Biochemist: What is the target, and where does the nanobody sit?

Structural biologist: It is cysteine proteinase inhibitor 3, a plant protein. The site spans a helix, neighboring strands and exposed loops, mixing hydrophobic and charged side chains. All structures and binding outcomes here come from computation, not experiment.

Biochemist: The target sequence is: MESKTFWIVTLLLCGTIQLAICRSEEKSTEKTMMLGGVHDLRGNQNSGEIESLARFAIQEHNKQQNKILEFKKIVKAREQVVAGTMYHLTLEAKEGDQTKNFEAKVWVKPWMNFKQLQEFKESSS

The starting nanobody is: QVQLQESGGGSVQAGGSLKLSCAASGRTSGIALMGWFRQAPGQDREFVATISWGGVTDYADSVKGRFTISRDNAKNTGYLQMNSLKPEDTAVYYCAAIEFLGGGALGYKIYWGQGTQVTVSS

In silico complex, binder last:
């Protein structure tokens, strides 16, 4: 009886703490976005559109550096409000028989039909 | 859901200055960028300048060094200071508010003002 009561109270406290943490994270994300900081993607983004940017980044890198990387997956995607959006992508791609992680920055201004690879580097340090 | 009201347009001689204002009202909390576009007769609407909430700016090459975009976030108002005006700057200037719908610039909506005429004579 006391053990079940303890679990019920613990679950309620954990749920309340999670709600407070989620509310705090939402406020921090909004403040970071408004000030132009980097934050995790929010809202109902289409993963296909983010994948298109990742493939664009790899294609541009391959062309510019004479490489043959093969896109595998997006590991992490973050965004930054600038004069447009800077996408910070952590990508998994194949180089020969090895799978490696890369960091890419892609600047997008769709009202100008503009996207540009700003940075591409291997993220293992 | 967002209404934009431009003001400050008019006629000036070449070399003159004008300052455009754009007051935003309605549901402004999602507006990531404010900007200005312009349209001369027989031309497509072209980008002039944008400014983010945090003050990051971008300008068309044709106006860099002559135009300055700014905003007052407390008043939800954007401004375009236009100096050293040329006859080629003659156009209807439209205020724009850009809302990101999630995924940043990949999902966006532009709200337009009614436009304000700027005429620069020789």
């Amino acid at each position: 009886m006391e053990s079940k009561t303890f679990w019920i109270v613990t679950l309620l406290l954990c749920g309340t703490i999670q709600l407070a943490i989620c509310r705090s994270e939402e406020k921090s994300t909004e403040k970071t976005m408004m000030l132009g900081g980097v934050h995790d993607l929010r809202g109902n983004q289409n993963s296909g559109e983010i994948e298109s940017l990742a493939r664009f980044a790899i294609q541009e890198h391959n062309k510019q550096q004479n490489k043959i990387l093969e896109f595998k997956k997006i590991v992490k995607a973050r965004e930054q409000v600038v004069a447009g959006t800077m996408y910070h992508l952590t990508l998994e791609a194949k180089e020969g028989d090895q799978t490696k992680n890369f960091e890419a920055k892609v600047w997008v201004k769709p009202w100008m039909n503009f996207k540009q690879l700003q940075e591409f580097k291997e993220s293992s340090s | 859901q967002v209404q934009l009201q431009e003001s400050g347009g008019g006629s000036v001689q070449a070399g003159g200055s004008l300052k455009l204002s754009c007051a935003a009202s309605g549901r402004t909390s999602g507006i990531a960028l404010m900007g200005w576009f312009r349209q001369a007769p027989g031309q497509d609407r072209e980008f002039v300048a944008t400014i983010s909430w945090g003050g990051v700016t971008d300008y068309a090459d044709s106006v860099k060094g002559r135009f300055t975009i700014s905003r007052d976030n407390a008043k939800n108002t954007g401004y375009l200071q236009m100096n050293s005006l040329k006859p080629e700057d003659t156009a209807v200037y439209y205020c724009a508010a850009i809302e990101f719908l999630g995924g940043g610039a990949l999902g966006y909506k532009i709200y337009w003002g009614q436009g304000t005429q700027v005429t620069v004579s020789s």

Numbering is sequential along each chain, rather than by an antibody scheme. In the first trial, is the nanobody mutation Leu33Ile likely to improve, impair or maintain binding?

Structural biologist: Likely maintain it, so the baseline, our best design so far, stays. This CDR1 side chain keeps touching target Trp111 while trading Ala83 for Gly84. Nanobody Leu106 and Tyr108 each lose a contact, at little apparent cost.

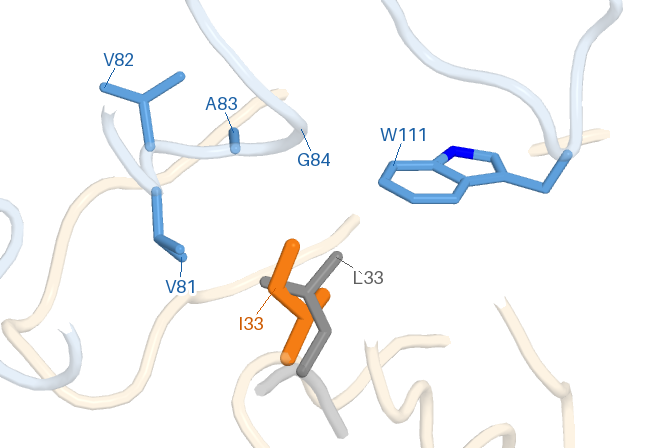
Leu33Ile near target Ala83, Gly84 and Trp111, with the old side chain gray, the new one orange and target residues blue. Only one of the repeated predictions is pictured each time, with dashes for its possible hydrogen bonds; only those that persist from model to model count as bonds in the text.

Biochemist: How would you classify Thr50His/Tyr108Trp?

Structural biologist: Predicted to be detrimental. In the baseline, CDR2 Thr50 grazes target Ala83 and Trp111, and CDR3 Tyr108 lies against target Pro110 and Trp111. The variant has no reliable modelled placement. Either larger ring might crowd the site.

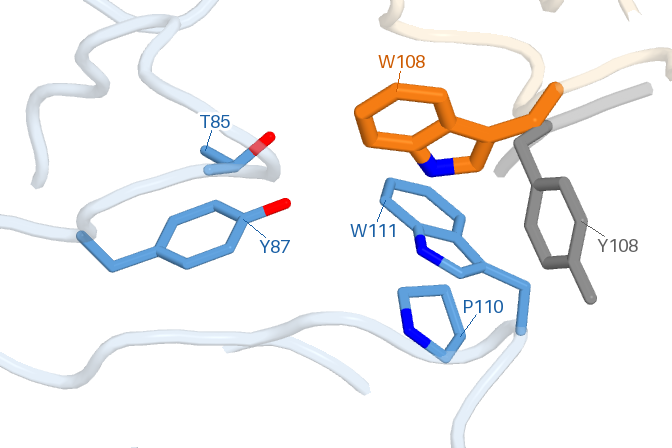
Tyr108Trp, overlaid on the earlier pose, near target Pro110 and Trp111.

Biochemist: What is the expected outcome of Gly103Arg/Ile110Val?

Structural biologist: Probably diminished binding. Both positions are in CDR3: the Gly103 backbone hydrogen-bonds to target Tyr87, and Ile110 brushes target Trp111. The variant's position is uncertain. Arginine may fit poorly where glycine sat, but the mutations cannot be separated.

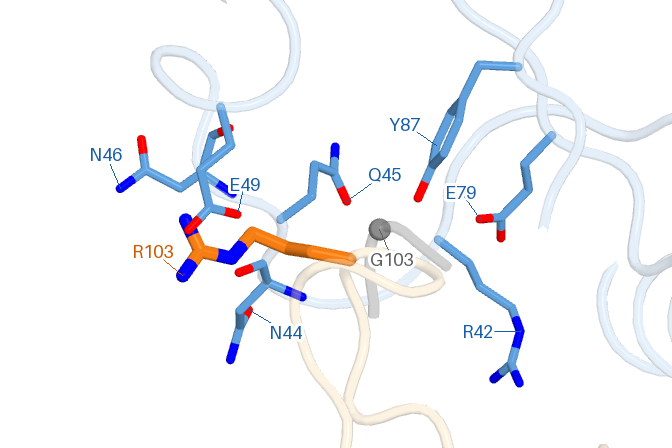
Gly103Arg, overlaid on the earlier pose, near target Glu79 and Tyr87.

Biochemist: Does Ser52Trp reduce binding?

Structural biologist: Yes, it is predicted to, and no convincing complex emerges. The small CDR2 serine sits just beside target Val81 and Val82, where there may be no room for an indole ring.

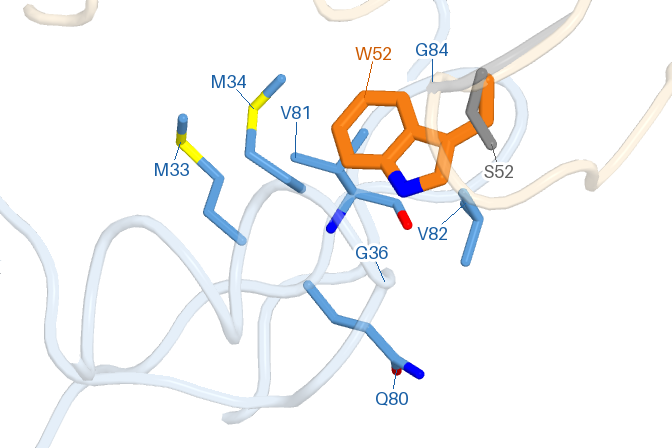
Ser52Trp, overlaid on the earlier pose, near target Val81 and Val82.

Biochemist: Does Phe100Leu/Ala105Pro weaken or strengthen binding?

Structural biologist: It greatly strengthens predicted binding and becomes the baseline. In CDR3, Leu100 keeps phenylalanine's contact with target Val81 but lets go of Trp111. Ala105 makes backbone hydrogen bonds to target Thr85 and Tyr87; proline gives those up and rests against target Glu49, Leu53, Tyr87 and Val108.

Nearby backbone bonds shift too, with nanobody Gly104 now reaching target Tyr87 and Leu106 reaching target Glu49. Proline may stiffen the loop in a shape suited to the helix, though either mutation could contribute.

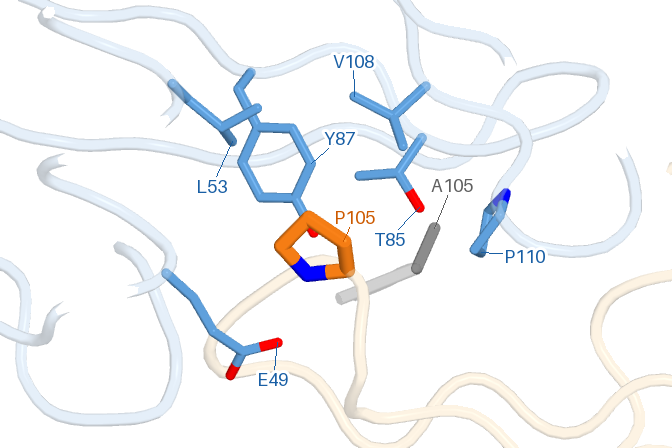
Ala105Pro near target Glu49, Leu53, Tyr87 and Val108.

Biochemist: Should we consider Leu106Asn/Gly107Arg a downgrade?

Structural biologist: No, it is a predicted upgrade, and both CDR3 mutations carry forward. Leu106 touches target Glu49 and bonds to it through the backbone, whereas Asn106 uses its side-chain amide, plausibly a better partner for a carboxylate. Arg107, like glycine, only skims Glu49, and its share of the gain is unknown.

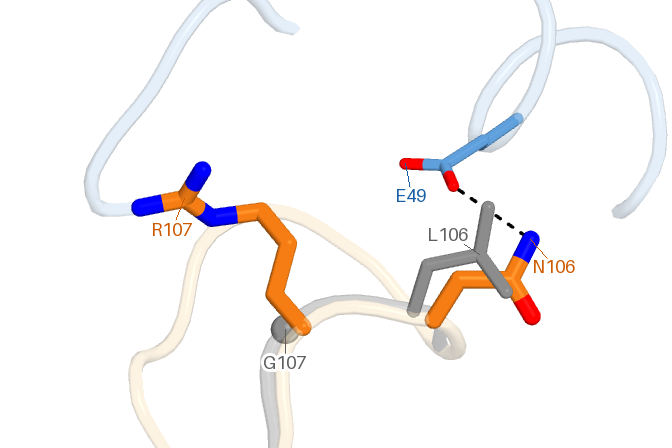
Leu106Asn/Gly107Arg near target Glu49.

Biochemist: On this baseline, what does Leu33Ile do to binding?

Structural biologist: It likely maintains it, and Leu33 stays. Again the contact moves from target Ala83 to Gly84 while Trp111 is retained, suggesting that either branched isomer fits.

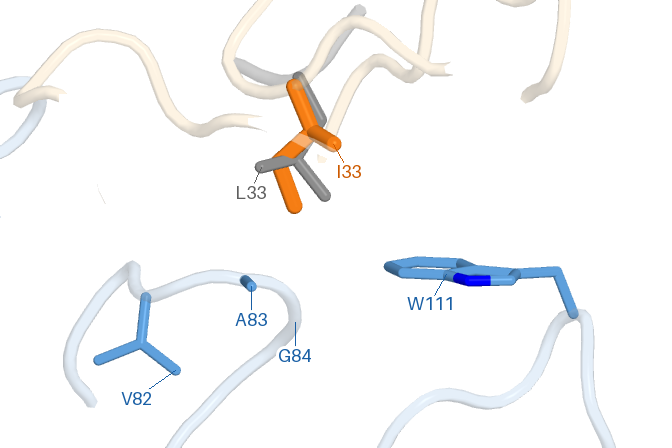
Leu33Ile near target Ala83, Gly84 and Trp111.

Biochemist: Is Leu100Trp/Gly104Lys enhancing, neutral or detrimental?

Structural biologist: Strongly detrimental in the prediction. Leu100, which in this baseline touches both target Val81 and Trp111, gives way to a tryptophan that leaves Trp111, adds target Met33, Thr85 and Pro110, and hydrogen-bonds to Glu79. Lys104 keeps its backbone bond to target Tyr87 and leans on Glu49.

However, nanobody Asn106 loses its bond to target Glu49, and Gly103 its bond to target Arg42. Added bulk at either position may displace the loop.

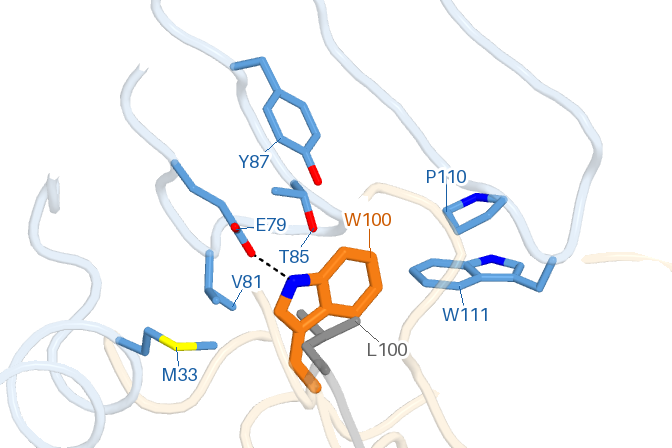
Leu100Trp near target Met33, Glu79, Val81 and Trp111.

Biochemist: What do you expect from Gly103Leu?

Structural biologist: Probably much diminished binding. The glycine backbone bonds to target Arg42 and Glu79. Leucine keeps the Glu79 bond, trades Arg42 for Asn44, and touches target Leu41. Those contacts hardly explain so large a drop. Together with the arginine variant, it suggests this turn needs glycine's flexibility or small size.

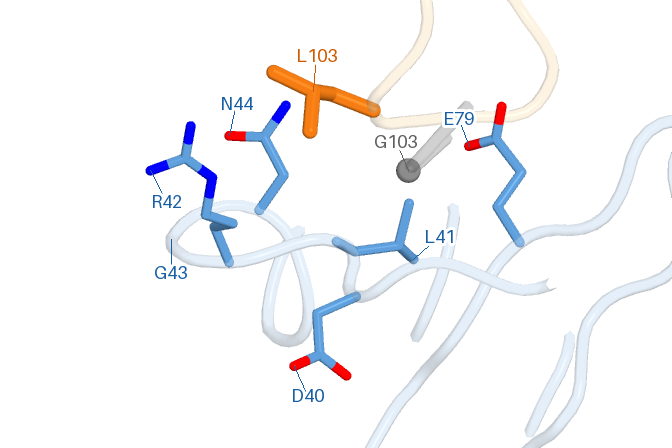
Gly103Leu near target Leu41, Arg42, Asn44 and Glu79.

Biochemist: Does Ile31Gln/Asp58Pro reduce binding?

Structural biologist: Yes, sharply, by the prediction, which finds no dependable arrangement. CDR1 Ile31 only grazes target Met34, but CDR2 Asp58 lies against target Trp107 and forms a salt bridge with Lys109. Proline removes that charge and could distort the backbone, making it the likelier cause, though this is not isolated.

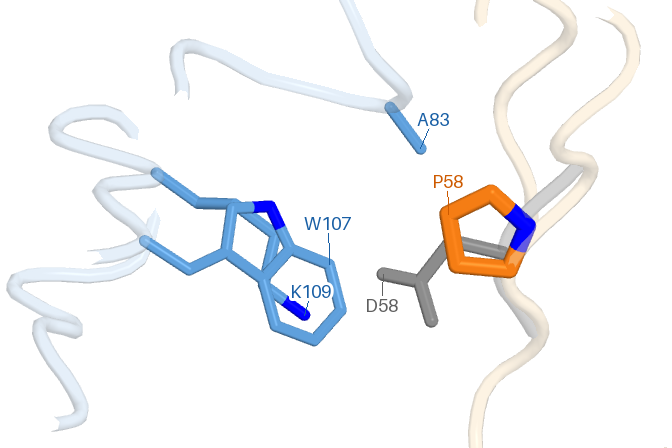
Asp58Pro, overlaid on the earlier pose, near target Trp107 and Lys109.

Biochemist: Which way does Gly102Tyr move binding?

Structural biologist: It greatly weakens predicted binding. This CDR3 glycine scarcely meets target Arg42 and Glu79. Tyrosine reaches target Lys31, Met33 and the stretch from His39 to Leu41, adding hydrogen bonds. Meanwhile nanobody Trp53 loses target Met34, and Gly103 loses target Arg42. Accommodating the ring may disturb the existing fit.

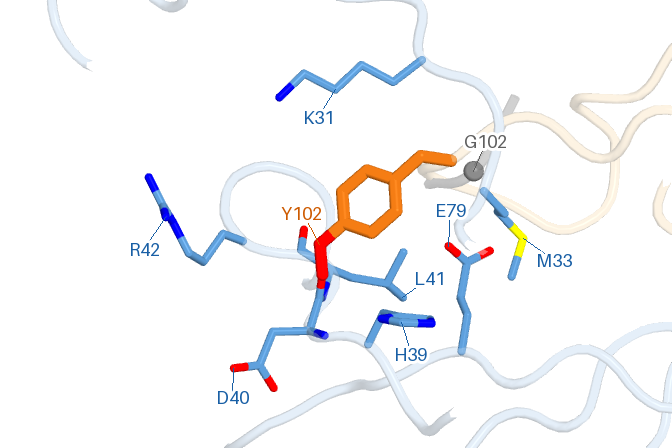
Gly102Tyr near target Lys31, Met33, His39, Asp40 and Leu41.

Biochemist: Would Leu33Met/Ile110Pro count as a downgrade?

Structural biologist: Yes, a large predicted downgrade. Both original side chains meet target Trp111, Ile110 only lightly, and the variant cannot be placed with confidence. Methionine might fit less snugly, or proline might bend the base of CDR3.

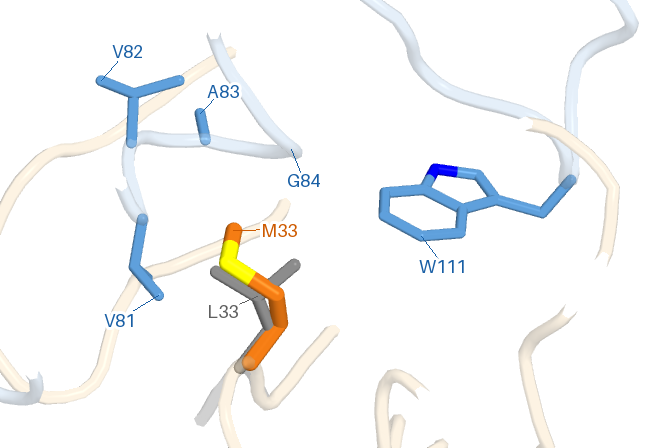
Leu33Met, overlaid on the earlier pose, near target Ala83 and Trp111.

Biochemist: What is the likely effect of Pro105Trp?

Structural biologist: It likely impairs binding. Proline nestles against target Glu49 and Leu53 on the helix. Tryptophan instead meets target Val108, Pro110 and Asn113 through Lys115, and nanobody Asn106 loses its Glu49 bond. A compact residue seems better able to hold the loop at the helix.

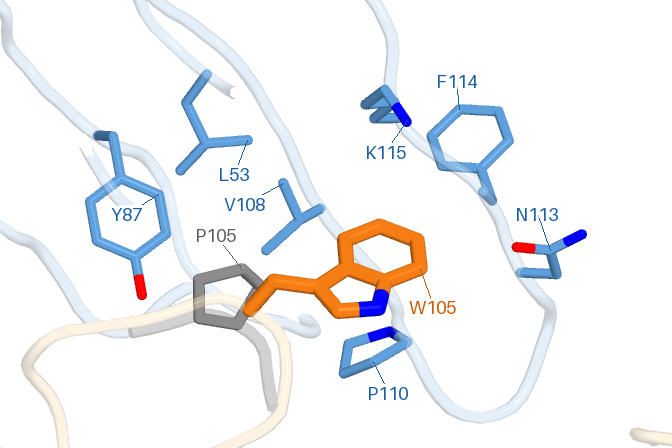
Pro105Trp near target Leu53, Val108, Pro110 and Phe114.

Biochemist: How do you classify Thr50Asp?

Structural biologist: Predicted to be enhancing, and it joins the baseline. Threonine makes only glancing contact with target Ala83 and Trp111, while aspartate forms a salt bridge with target Lys109, already the partner of nanobody Asp58. That pairing apparently outweighs losing the nanobody's Phe37 contact with Trp111 and its Gly103 bond to Arg42.

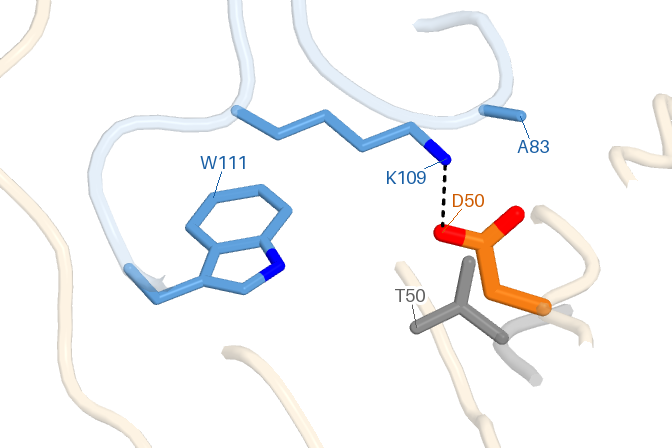
Thr50Asp near target Ala83, Lys109 and Trp111.

Biochemist: What outcome is expected for Ser29Asp?

Structural biologist: Probably unchanged binding, so serine stays. Either residue at this CDR1 position is only marginally in contact with target Met34, and the added charge finds no partner.

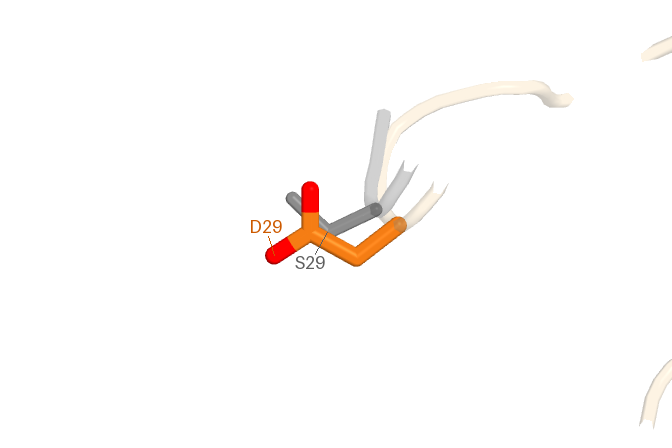
Ser29Asp, with no target residue close enough to be drawn.

Biochemist: Does Leu33Phe reduce binding?

Structural biologist: Yes, the predicted loss is large. Phenylalanine keeps target Ala83 and Trp111 and adds Val81, Val82 and Gly84, but nanobody Ile110 loses touch with Trp111. Since isoleucine is tolerated, the ring may simply overfill this space.

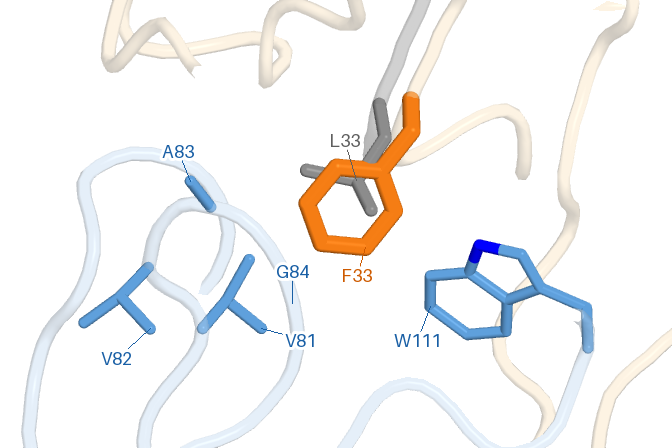
Leu33Phe near target Val81, Val82, Ala83, Gly84 and Trp111.

Biochemist: Does Ala32Ser/Val56Ile weaken or strengthen binding?

Structural biologist: Neither; predicted binding is steady and the baseline stands. In CDR1, Ser32 still skims target Val81 but no longer Met34. In CDR2, Ile56 rests on target Val82 as valine does. Nanobody Gly103 regains its bond to target Arg42 without evident benefit.

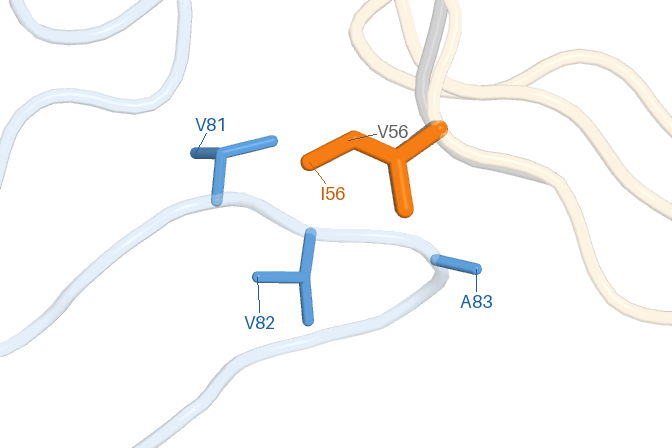
Val56Ile near target Val81, Val82 and Ala83.

Biochemist: Which design is best overall?

Structural biologist: The one carrying Thr50Asp/Phe100Leu/Ala105Pro/Leu106Asn/Gly107Arg. Its interface is confidently modelled, and its predicted binding is far better than the starting design's.

Its sequence is: QVQLQESGGGSVQAGGSLKLSCAASGRTSGIALMGWFRQAPGQDREFVADISWGGVTDYADSVKGRFTISRDNAKNTGYLQMNSLKPEDTAVYYCAAIELLGGGPNRYKIYWGQGTQVTVSS

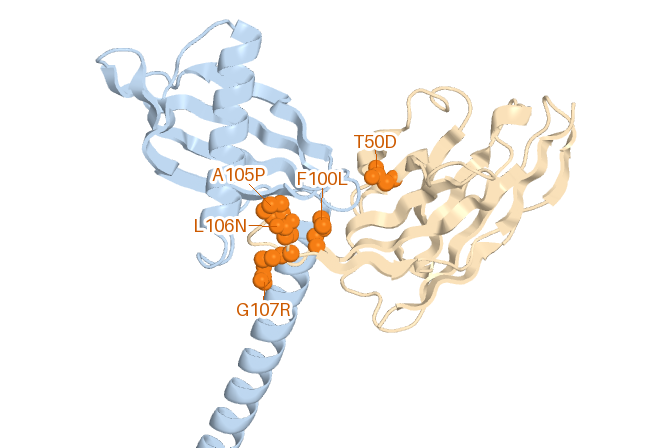
The final complex, with the target pale blue, the nanobody pale orange and side chains that differ from the start as orange spheres.

Biochemist: So what does this target want from a binder?

Structural biologist: The predictions favor a hydrophobic surround for target Trp111, supplied by nanobody Leu33, Ile98, Leu100, Tyr108 and Ile110, with a medium branched side chain at 33. Nanobody Phe37 and Phe47 cover target Met112, Trp53 meets target Met34 and Leu35, and Val56 meets target Val82.

They also favor acidic residues at nanobody 50 and 58 to pair with target Lys109. Against the target helix, the preferred combination includes compact Pro105 beside Leu53 and polar Asn106 bonding to Glu49. Glycines at nanobody 102 to 104 seem worth keeping, with the latter two offering their backbones to target Glu79 and Tyr87.

They argue against large side chains at nanobody 33, 52, 102, 103 and 105 and, less certainly because those mutations come in pairs, against added bulk at 100 and 104 or proline at 58 and 110. Here, a bigger residue often touches more of the target yet lowers predicted binding.